Researcher: The target is a DUF6415 family natural product biosynthesis protein from Streptomyces mexicanus: MSPGSSAAGGQGQRLLDIAPMRRSALRLLGDAGPEPAPVEVEALIHRIRADVKALIPEVEKAAQARPDDDIARYCALACVGEAGLRLNARLTGAATPLSLARRLARCLFALCEHYESLAEPMVCVLCDGGITDGEDSAPYGQITETGVVKSSRAHRGCLPQRRFR

The starting design is an 81-residue minibinder: MTILEVLLKILKILKKQFSNTDDEEDEIEREFKRFEEYLESVEANLEEDDEDDDYTTQEKLAKAFNKLFGKIEKELEKKKK

Predicted starting complex, target first:
Amino acid sequence: MSPGSSAAGGQGQRLLDIAPMRRSALRLLGDAGPEPAPVEVEALIHRIRADVKALIPEVEKAAQARPDDDIARYCALACVGEAGLRLNARLTGAATPLSLARRLARCLFALCEHYESLAEPMVCVLCDGGITDGEDSAPYGQITETGVVKSSRAHRGCLPQRRFR
Amino acid sequence: MTILEVLLKILKILKKQFSNTDDEEDEIEREFKRFEEYLESVEANLEEDDEDDDYTTQEKLAKAFNKLFGKIEKELEKKKK
Repeated sequence: MSPGSSAAGGQGQRLLDIAPMRRSALRLLGDAGPEPAPVEVEALIHRIRADVKALIPEVEKAAQARPDDDIARYCALACVGEAGLRLNARLTGAATPLSLARRLARCLFALCEHYESLAEPMVCVLCDGGITDGEDSAPYGQITETGVVKSSRAHRGCLPQRRFR
Repeated sequence: MTILEVLLKILKILKKQFSNTDDEEDEIEREFKRFEEYLESVEANLEEDDEDDDYTTQEKLAKAFNKLFGKIEKELEKKKK
């Protein structure tokens, strides 16, 4: 008989630690501090690409767990698609390594935002009550100025009736 | 799904949220059609990004979607009054 701690209740999901990913992105997007040196830019590009590559499947999985009429699902999938394109981006024209790094950093930051937002329980935007799996809900709300949807659903019963129906 | 397919799906979802008035559908439908054409042009330009453009496609589209919402809300307000 093994010692009695081998089966922990509530198996924790293996979540990526996005805090260092967000810090790497903010190093390139923030106004604080000196502009990174070229060798630091190259190291950040390498790290950010690895982070984006790791985070894309996790954000995609979380988005696909949402209802198939969910705005937040598709906003996250659009972010995943753009990030995938940027992974393969090369310097073009007069673009600089720093400008490439910043575009990658914006993708990584947006992926981090979607990852955290999708991990939260769904909440009705009209009554602030939780929306549990299987409850009837519909899309409702607005896309934020940054493209991340913080609240996008409402209980079907909370929706205002249309005046024709 | 491609990026365009995802964006058109979002647009379809939002269009359903605002539709189903007879007179308003002509003007609202025209705005959604114009926006759909805009989305197709955005996808075509993804490979031609300017070096001066710091914003992601997602950020630019969020501004465009919110501008569309403002136009639609104004049209709905006119019809109510």

Where do they meet?

Modeller: The binder's first helix lies against target Ile71, Tyr74, Leu77 and Ala78. Its third helix runs from target Glu82 to the loop spanning Gln142 to Gly147, and the acidic stretch before that helix meets target Arg103 and Arg106. All structures and outcomes here are predicted, with no experimental check.

Researcher: Might the p.Ile3His/p.Lys9Val mutant be expected to bind more poorly?

Modeller: Yes, poorer binding is expected. In the binder's first helix, Ile3 rests on target Gly81 and Glu82, and Lys9 on Tyr74. The mutant has no reliable placement, and either mutation could be responsible.

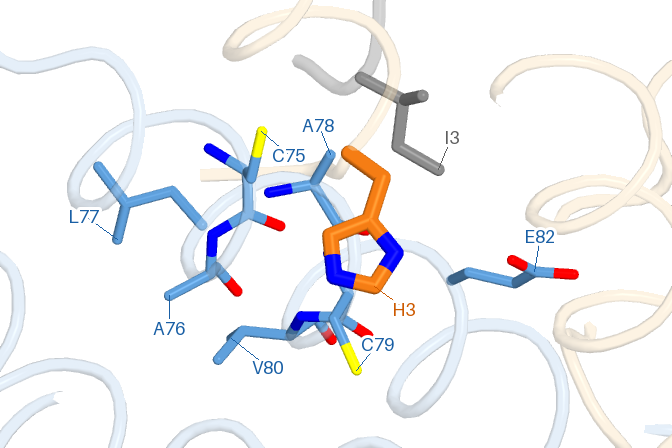
p.Ile3His overlaid on the parent pose near target Ala78 and Glu82, with the old side chain gray, the new one orange and target residues blue. These views use one predicted model apiece and draw its polar contacts as dashes; the text goes by what most predictions agree on, which may be fewer bonds.

Researcher: I'm thinking about p.Ile3Lys alone. Worth it?

Modeller: Probably not; binding is predicted to fall, again without a dependable pose. Lysine could in principle pair with target Glu82, but the site seems to prefer isoleucine's compact, nonpolar shape.

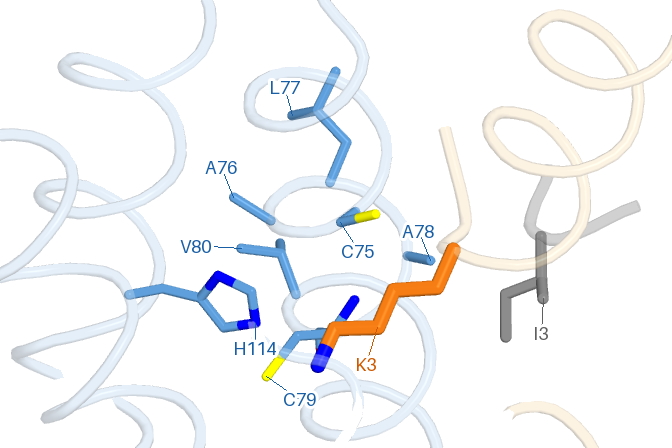
p.Ile3Lys overlaid on the parent pose near target Ala78 and Cys79.

Researcher: What does p.Ala62Asn do to the strength of the complex?

Modeller: Nothing notable is predicted. Ala62, in the binder's third helix, touches target Glu145, while asparagine finds no lasting partner. The binder shifts, and its Phe69 replaces Phe65 against target Ile143, which may compensate. The parent sequence stays.

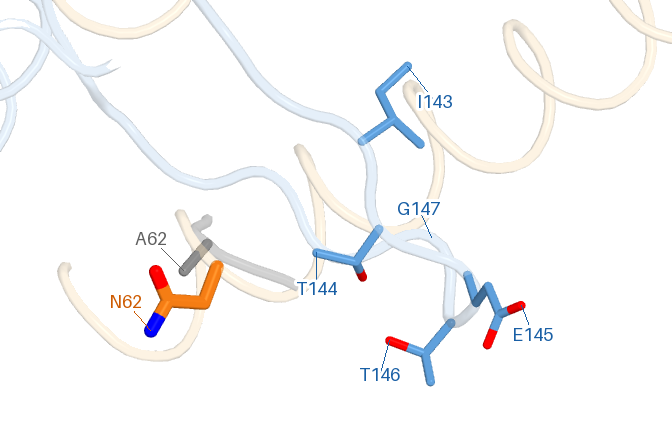
p.Ala62Asn beside the target loop from Ile143 to Gly147.

Researcher: Could you help me understand how p.Lys16Tyr affects recognition?

Modeller: Recognition is predicted to suffer, and the binding position becomes uncertain. Lys16, in the binder's first helix, has no stable contact to lose, so the contacts leave this unexplained.

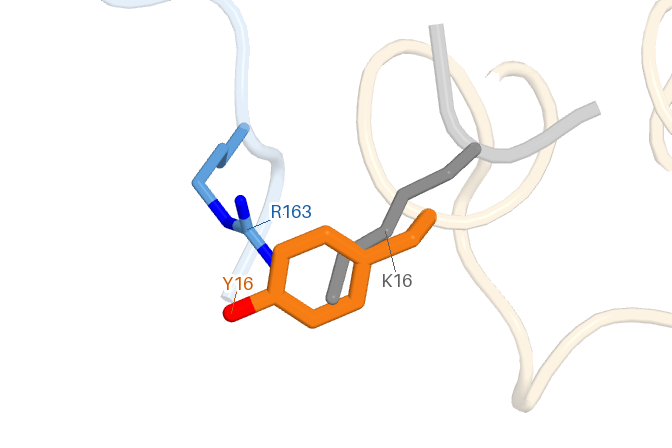
p.Lys16Tyr with target Arg163.

Researcher: Suppose someone swaps in p.Ser19Asn/p.Asn20Gln. Is that an upgrade?

Modeller: No, it is predicted to be a wash, so neither is kept. In this binder loop, Asn20 grazes the target's tail, including Arg162. In the mutant the pose shifts, Gln20 is free, and Asn19 brushes Arg162 instead. Such light contacts probably contribute little.

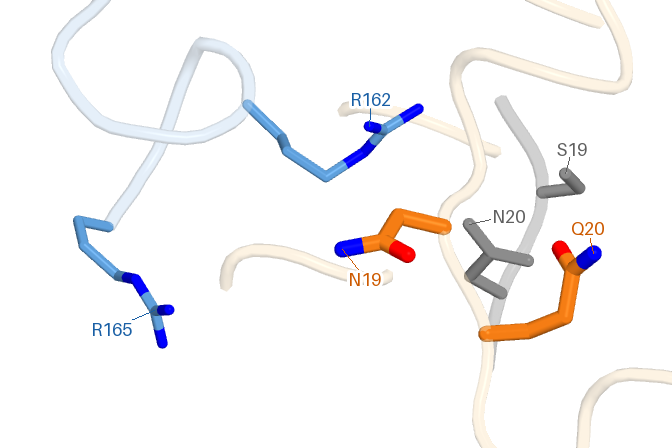
p.Ser19Asn/p.Asn20Gln with target Arg162 and Arg165.

Researcher: Should I prioritize p.Glu59Met?

Modeller: There is no particular reason to; predicted binding is about the same. Glu59, in the binder's third helix, forms a salt bridge with target Arg106. Methionine only skims target Glu145 in a shifted pose, so the bridge appears dispensable. The parent sequence is unchanged.

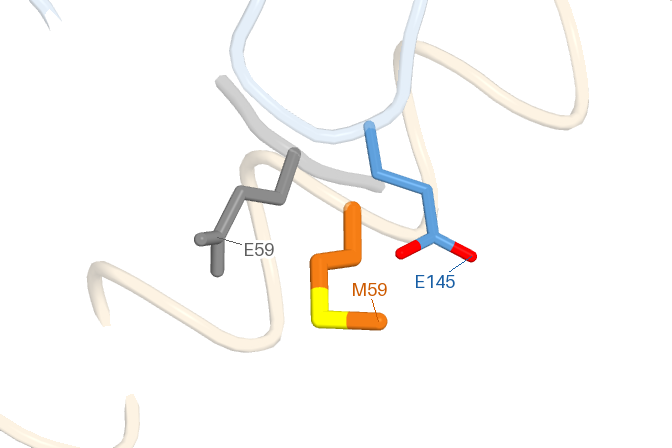
p.Glu59Met near target Glu145, with the parent overlaid on the new pose.

Researcher: Might p.Leu7Ser be expected to bind more poorly?

Modeller: No, it is predicted to bind better, and it becomes the parent sequence. Leu7, in the binder's first helix, only grazes target Ala78, and serine makes no firm contact. Binder Gln17 gains a hydrogen bond to the backbone of target Pro139, while Ile3 leaves target Gly81. Removing bulk may let the helix settle differently.

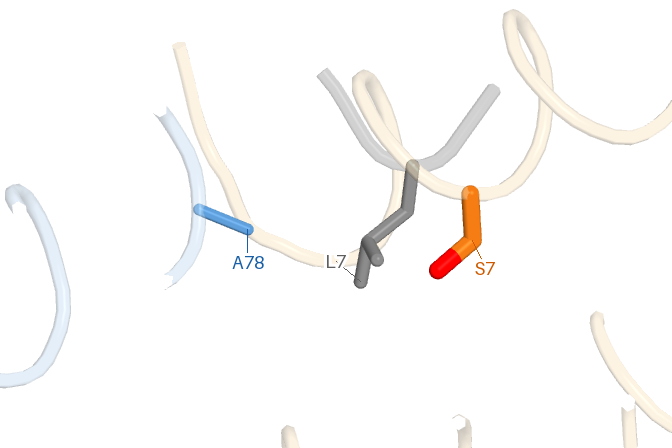
p.Leu7Ser with target Ala78.

Researcher: Is p.Gly70Arg worth trying?

Modeller: Not for binding; little change is expected, and it is not retained. Neither residue engages the target from this spot in the third helix. Binder Asn66 loses its hydrogen bond to the backbone of target Ile143, apparently at little cost.

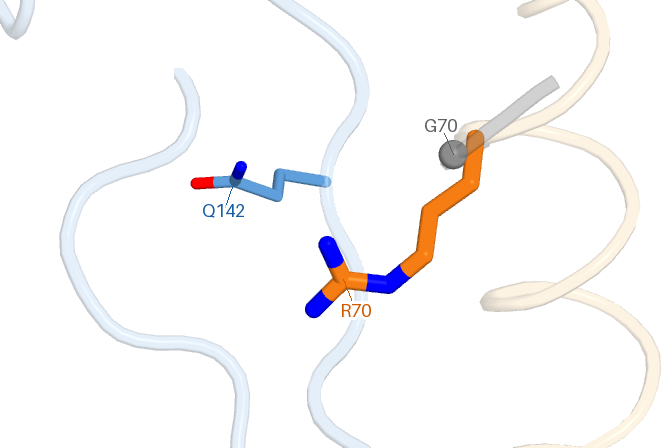
p.Gly70Arg with target Gln142.

Researcher: What does p.Ile10Val/p.Glu59Asp do to the complex?

Modeller: It is predicted to weaken it, leaving no trustworthy pose. In the parent, binder Ile10 nestles against target Ile71 and Tyr74, and Glu59 pairs with Arg106. Both side chains get shorter. Since methionine is tolerated at 59, I suspect lost nonpolar packing at 10, but neither mutation is isolated.

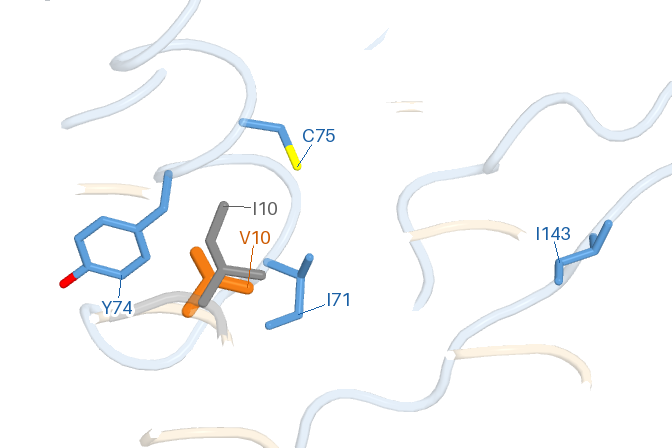
p.Ile10Val with target Ile71, Tyr74, Cys75 and Ile143.

Researcher: How does p.Lys9Glu/p.Glu24Gly affect recognition?

Modeller: Recognition suffers in the prediction. Binder Glu9 still lies on target Tyr74, and loop position 24 stays clear of the target. Elsewhere, binder Ile3 and Thr57 lose target Glu82, and Tyr55 loses Arg106. Reversing a charge near target Asp69 could hurt, as could a more flexible loop.

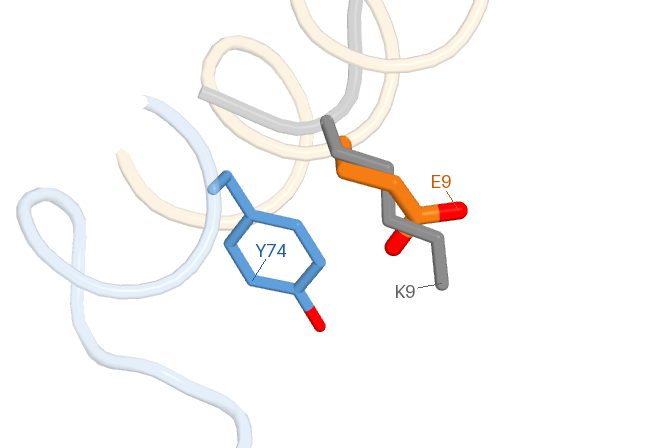
p.Lys9Glu with target Tyr74.

Researcher: Suppose we use p.Met1Lys. Would that be an upgrade?

Modeller: No, a predicted downgrade, with no well-defined pose. The binder's N-terminal methionine lies against target Tyr74. Lysine is similarly long, but its charged tip probably suits that aromatic surface less well here.

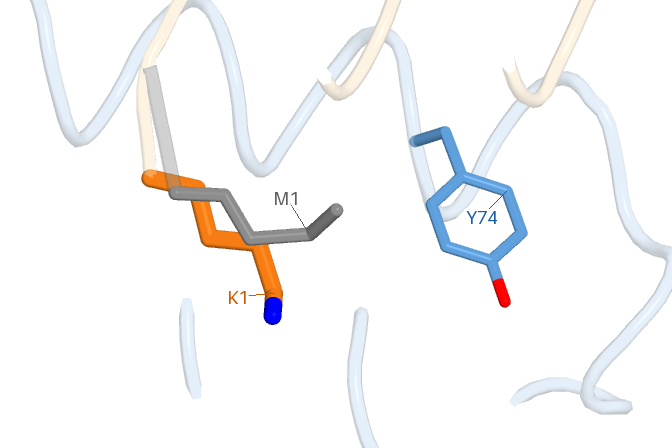
p.Met1Lys with target Tyr74.

Researcher: Should p.Lys9Tyr be a priority?

Modeller: No; predicted binding falls sharply, and the mutant cannot be placed reliably. Binder Lys9 can lay its flexible chain across target Tyr74, with its positive charge near an acidic loop. Valine, glutamate and tyrosine all lack that combination, a plausible explanation, although only tyrosine appears alone.

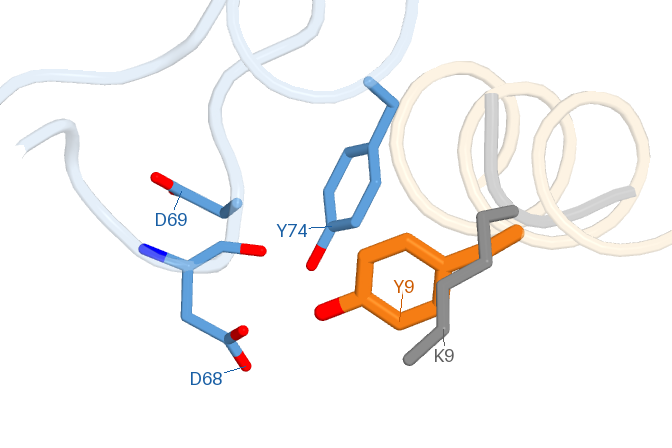
p.Lys9Tyr overlaid on the parent pose near target Asp68, Asp69 and Tyr74.

Researcher: Might p.Asp50Leu be expected to weaken binding?

Modeller: No, it is predicted to bind far better, and it is the new parent sequence. Asp50, in the binder's second helix, has no steady partner in the preceding parent. Leucine settles against target Leu85 and Arg86, probably burying nonpolar surface that aspartate cannot. Binder Asp49 gains a backbone hydrogen bond to Arg86, and Asp53 bonds to target Ser99 and Arg106. The Glu59 salt bridge disappears, again suggesting it is optional.

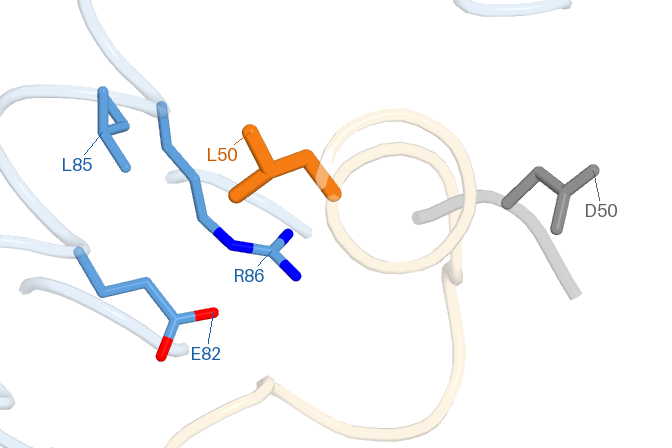
p.Asp50Leu near target Glu82, Leu85 and Arg86, with the preceding parent overlaid on the new pose.

Researcher: I'm considering p.Val6Ala. Worth it?

Modeller: Probably, yes. A gain in binding is predicted, and it joins the parent sequence. Alanine keeps valine's contacts with target Tyr74, Leu77 and Ala78. Binder Met1 now reaches Tyr74 and Leu77, and Gln58 meets Ala78 while losing a hydrogen bond to target Thr146. The smaller side chain may let the first helix sit closer.

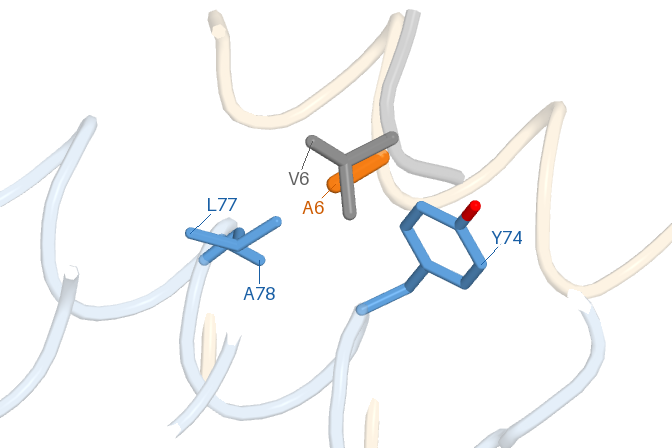
p.Val6Ala with target Tyr74, Leu77 and Ala78.

Researcher: What does p.Ile3Arg do to the strength of the complex?

Modeller: It weakens it greatly in the prediction. Arginine keeps isoleucine's contact with target Glu82 and adds a salt bridge, but approaches the like-charged target Arg86. The pose shifts, parting binder Leu50 from target Leu85 and binder Ile13 from target Ile71. With the histidine and lysine mutants, this suggests that position 3 prefers a nonpolar residue.

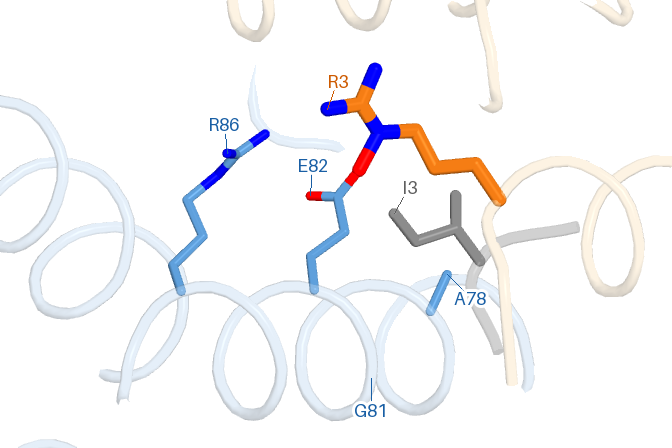
p.Ile3Arg with target Ala78, Gly81, Glu82 and Arg86.

Researcher: How does recognition respond to p.Ala6Ile/p.Asp52Gln?

Modeller: It is predicted to suffer badly. Binder Ile6 touches the same residues as alanine, but Met1 loses target Tyr74 and Leu77. In the binder's acidic loop, Gln52 gives up aspartate's faint contact with target Arg103, and Asp53 loses target Ser99. Crowding at 6 would fit alanine's advantage over valine, though Gln52 may share the blame.

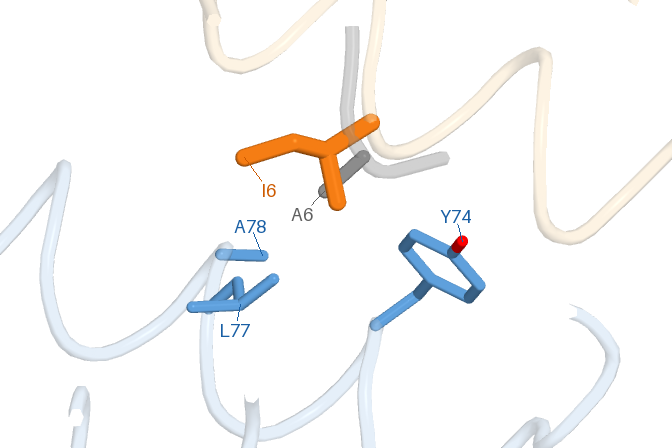
p.Ala6Ile with target Tyr74, Leu77 and Ala78.

Researcher: Suppose someone swaps in p.Thr57Ile/p.Glu73Ile. An upgrade?

Modeller: Yes, a predicted upgrade, and both third-helix mutations are kept. Binder Ile57 retains threonine's backbone hydrogen bond to target Glu82 and also packs against that residue. Binder Gln58 trades target Ala78 for a hydrogen bond to His114. Position 73 has no persistent contact before or after, so Ile57 is the likelier contributor, but the pair is not separated.

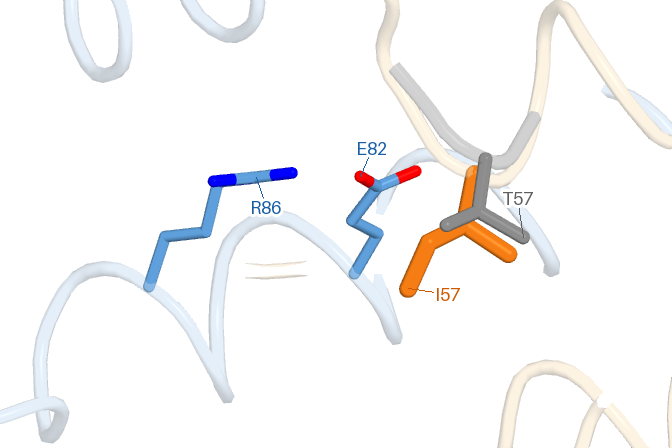
p.Thr57Ile with target Glu82 and Arg86.

Researcher: Which design comes out best overall?

Modeller: That one, carrying p.Val6Ala/p.Leu7Ser/p.Asp50Leu/p.Thr57Ile/p.Glu73Ile. It has a confidently modelled interface and is predicted to bind far better than the starting design.

Its sequence is: MTILEASLKILKILKKQFSNTDDEEDEIEREFKRFEEYLESVEANLEEDLEDDDYTIQEKLAKAFNKLFGKIIKELEKKKK

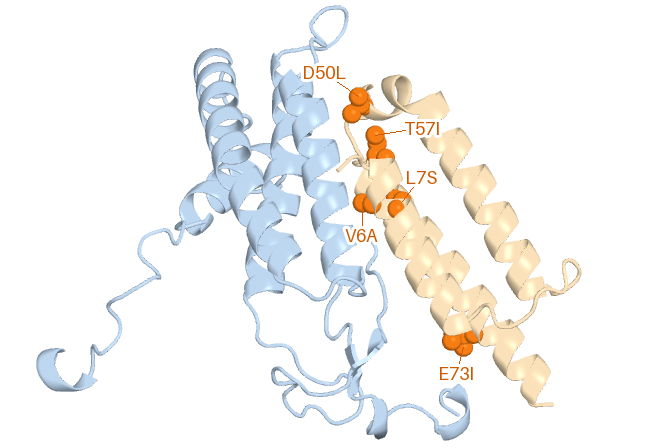
The final complex, with the target pale blue, the binder pale orange and side chains that differ from the start as orange spheres.

Researcher: So what does this target want from a binder?

Modeller: Along the target helix bearing Tyr74, the predictions favor small residues at binder positions 6 and 7, with Met1, Ile3, Lys9, Ile10 and Ile13 packing around them. They strongly favor leucine at 50, against target Arg86, with binder Leu46 covering Leu85 in the final model. Isoleucine may suit 57, beside target Glu82.

Binder residues 51, 53 and 54 hold target Arg103 and Arg106, largely through backbone hydrogen bonds, and Asp53 adds a salt bridge. Binder Gln58 bonds to target Glu82 and His114, while Phe65, Asn66 and Phe69 line the target loop at Gln142 and Ile143. The substitutions at 19, 20, 62 and 70, and methionine at 59, make little predicted difference.

The predictions argue against positive charge at 1 or 3, tyrosine at 9 or 16, and extra bulk at 6. Overall, they favor close nonpolar fit over a salt bridge that puts like charges side by side.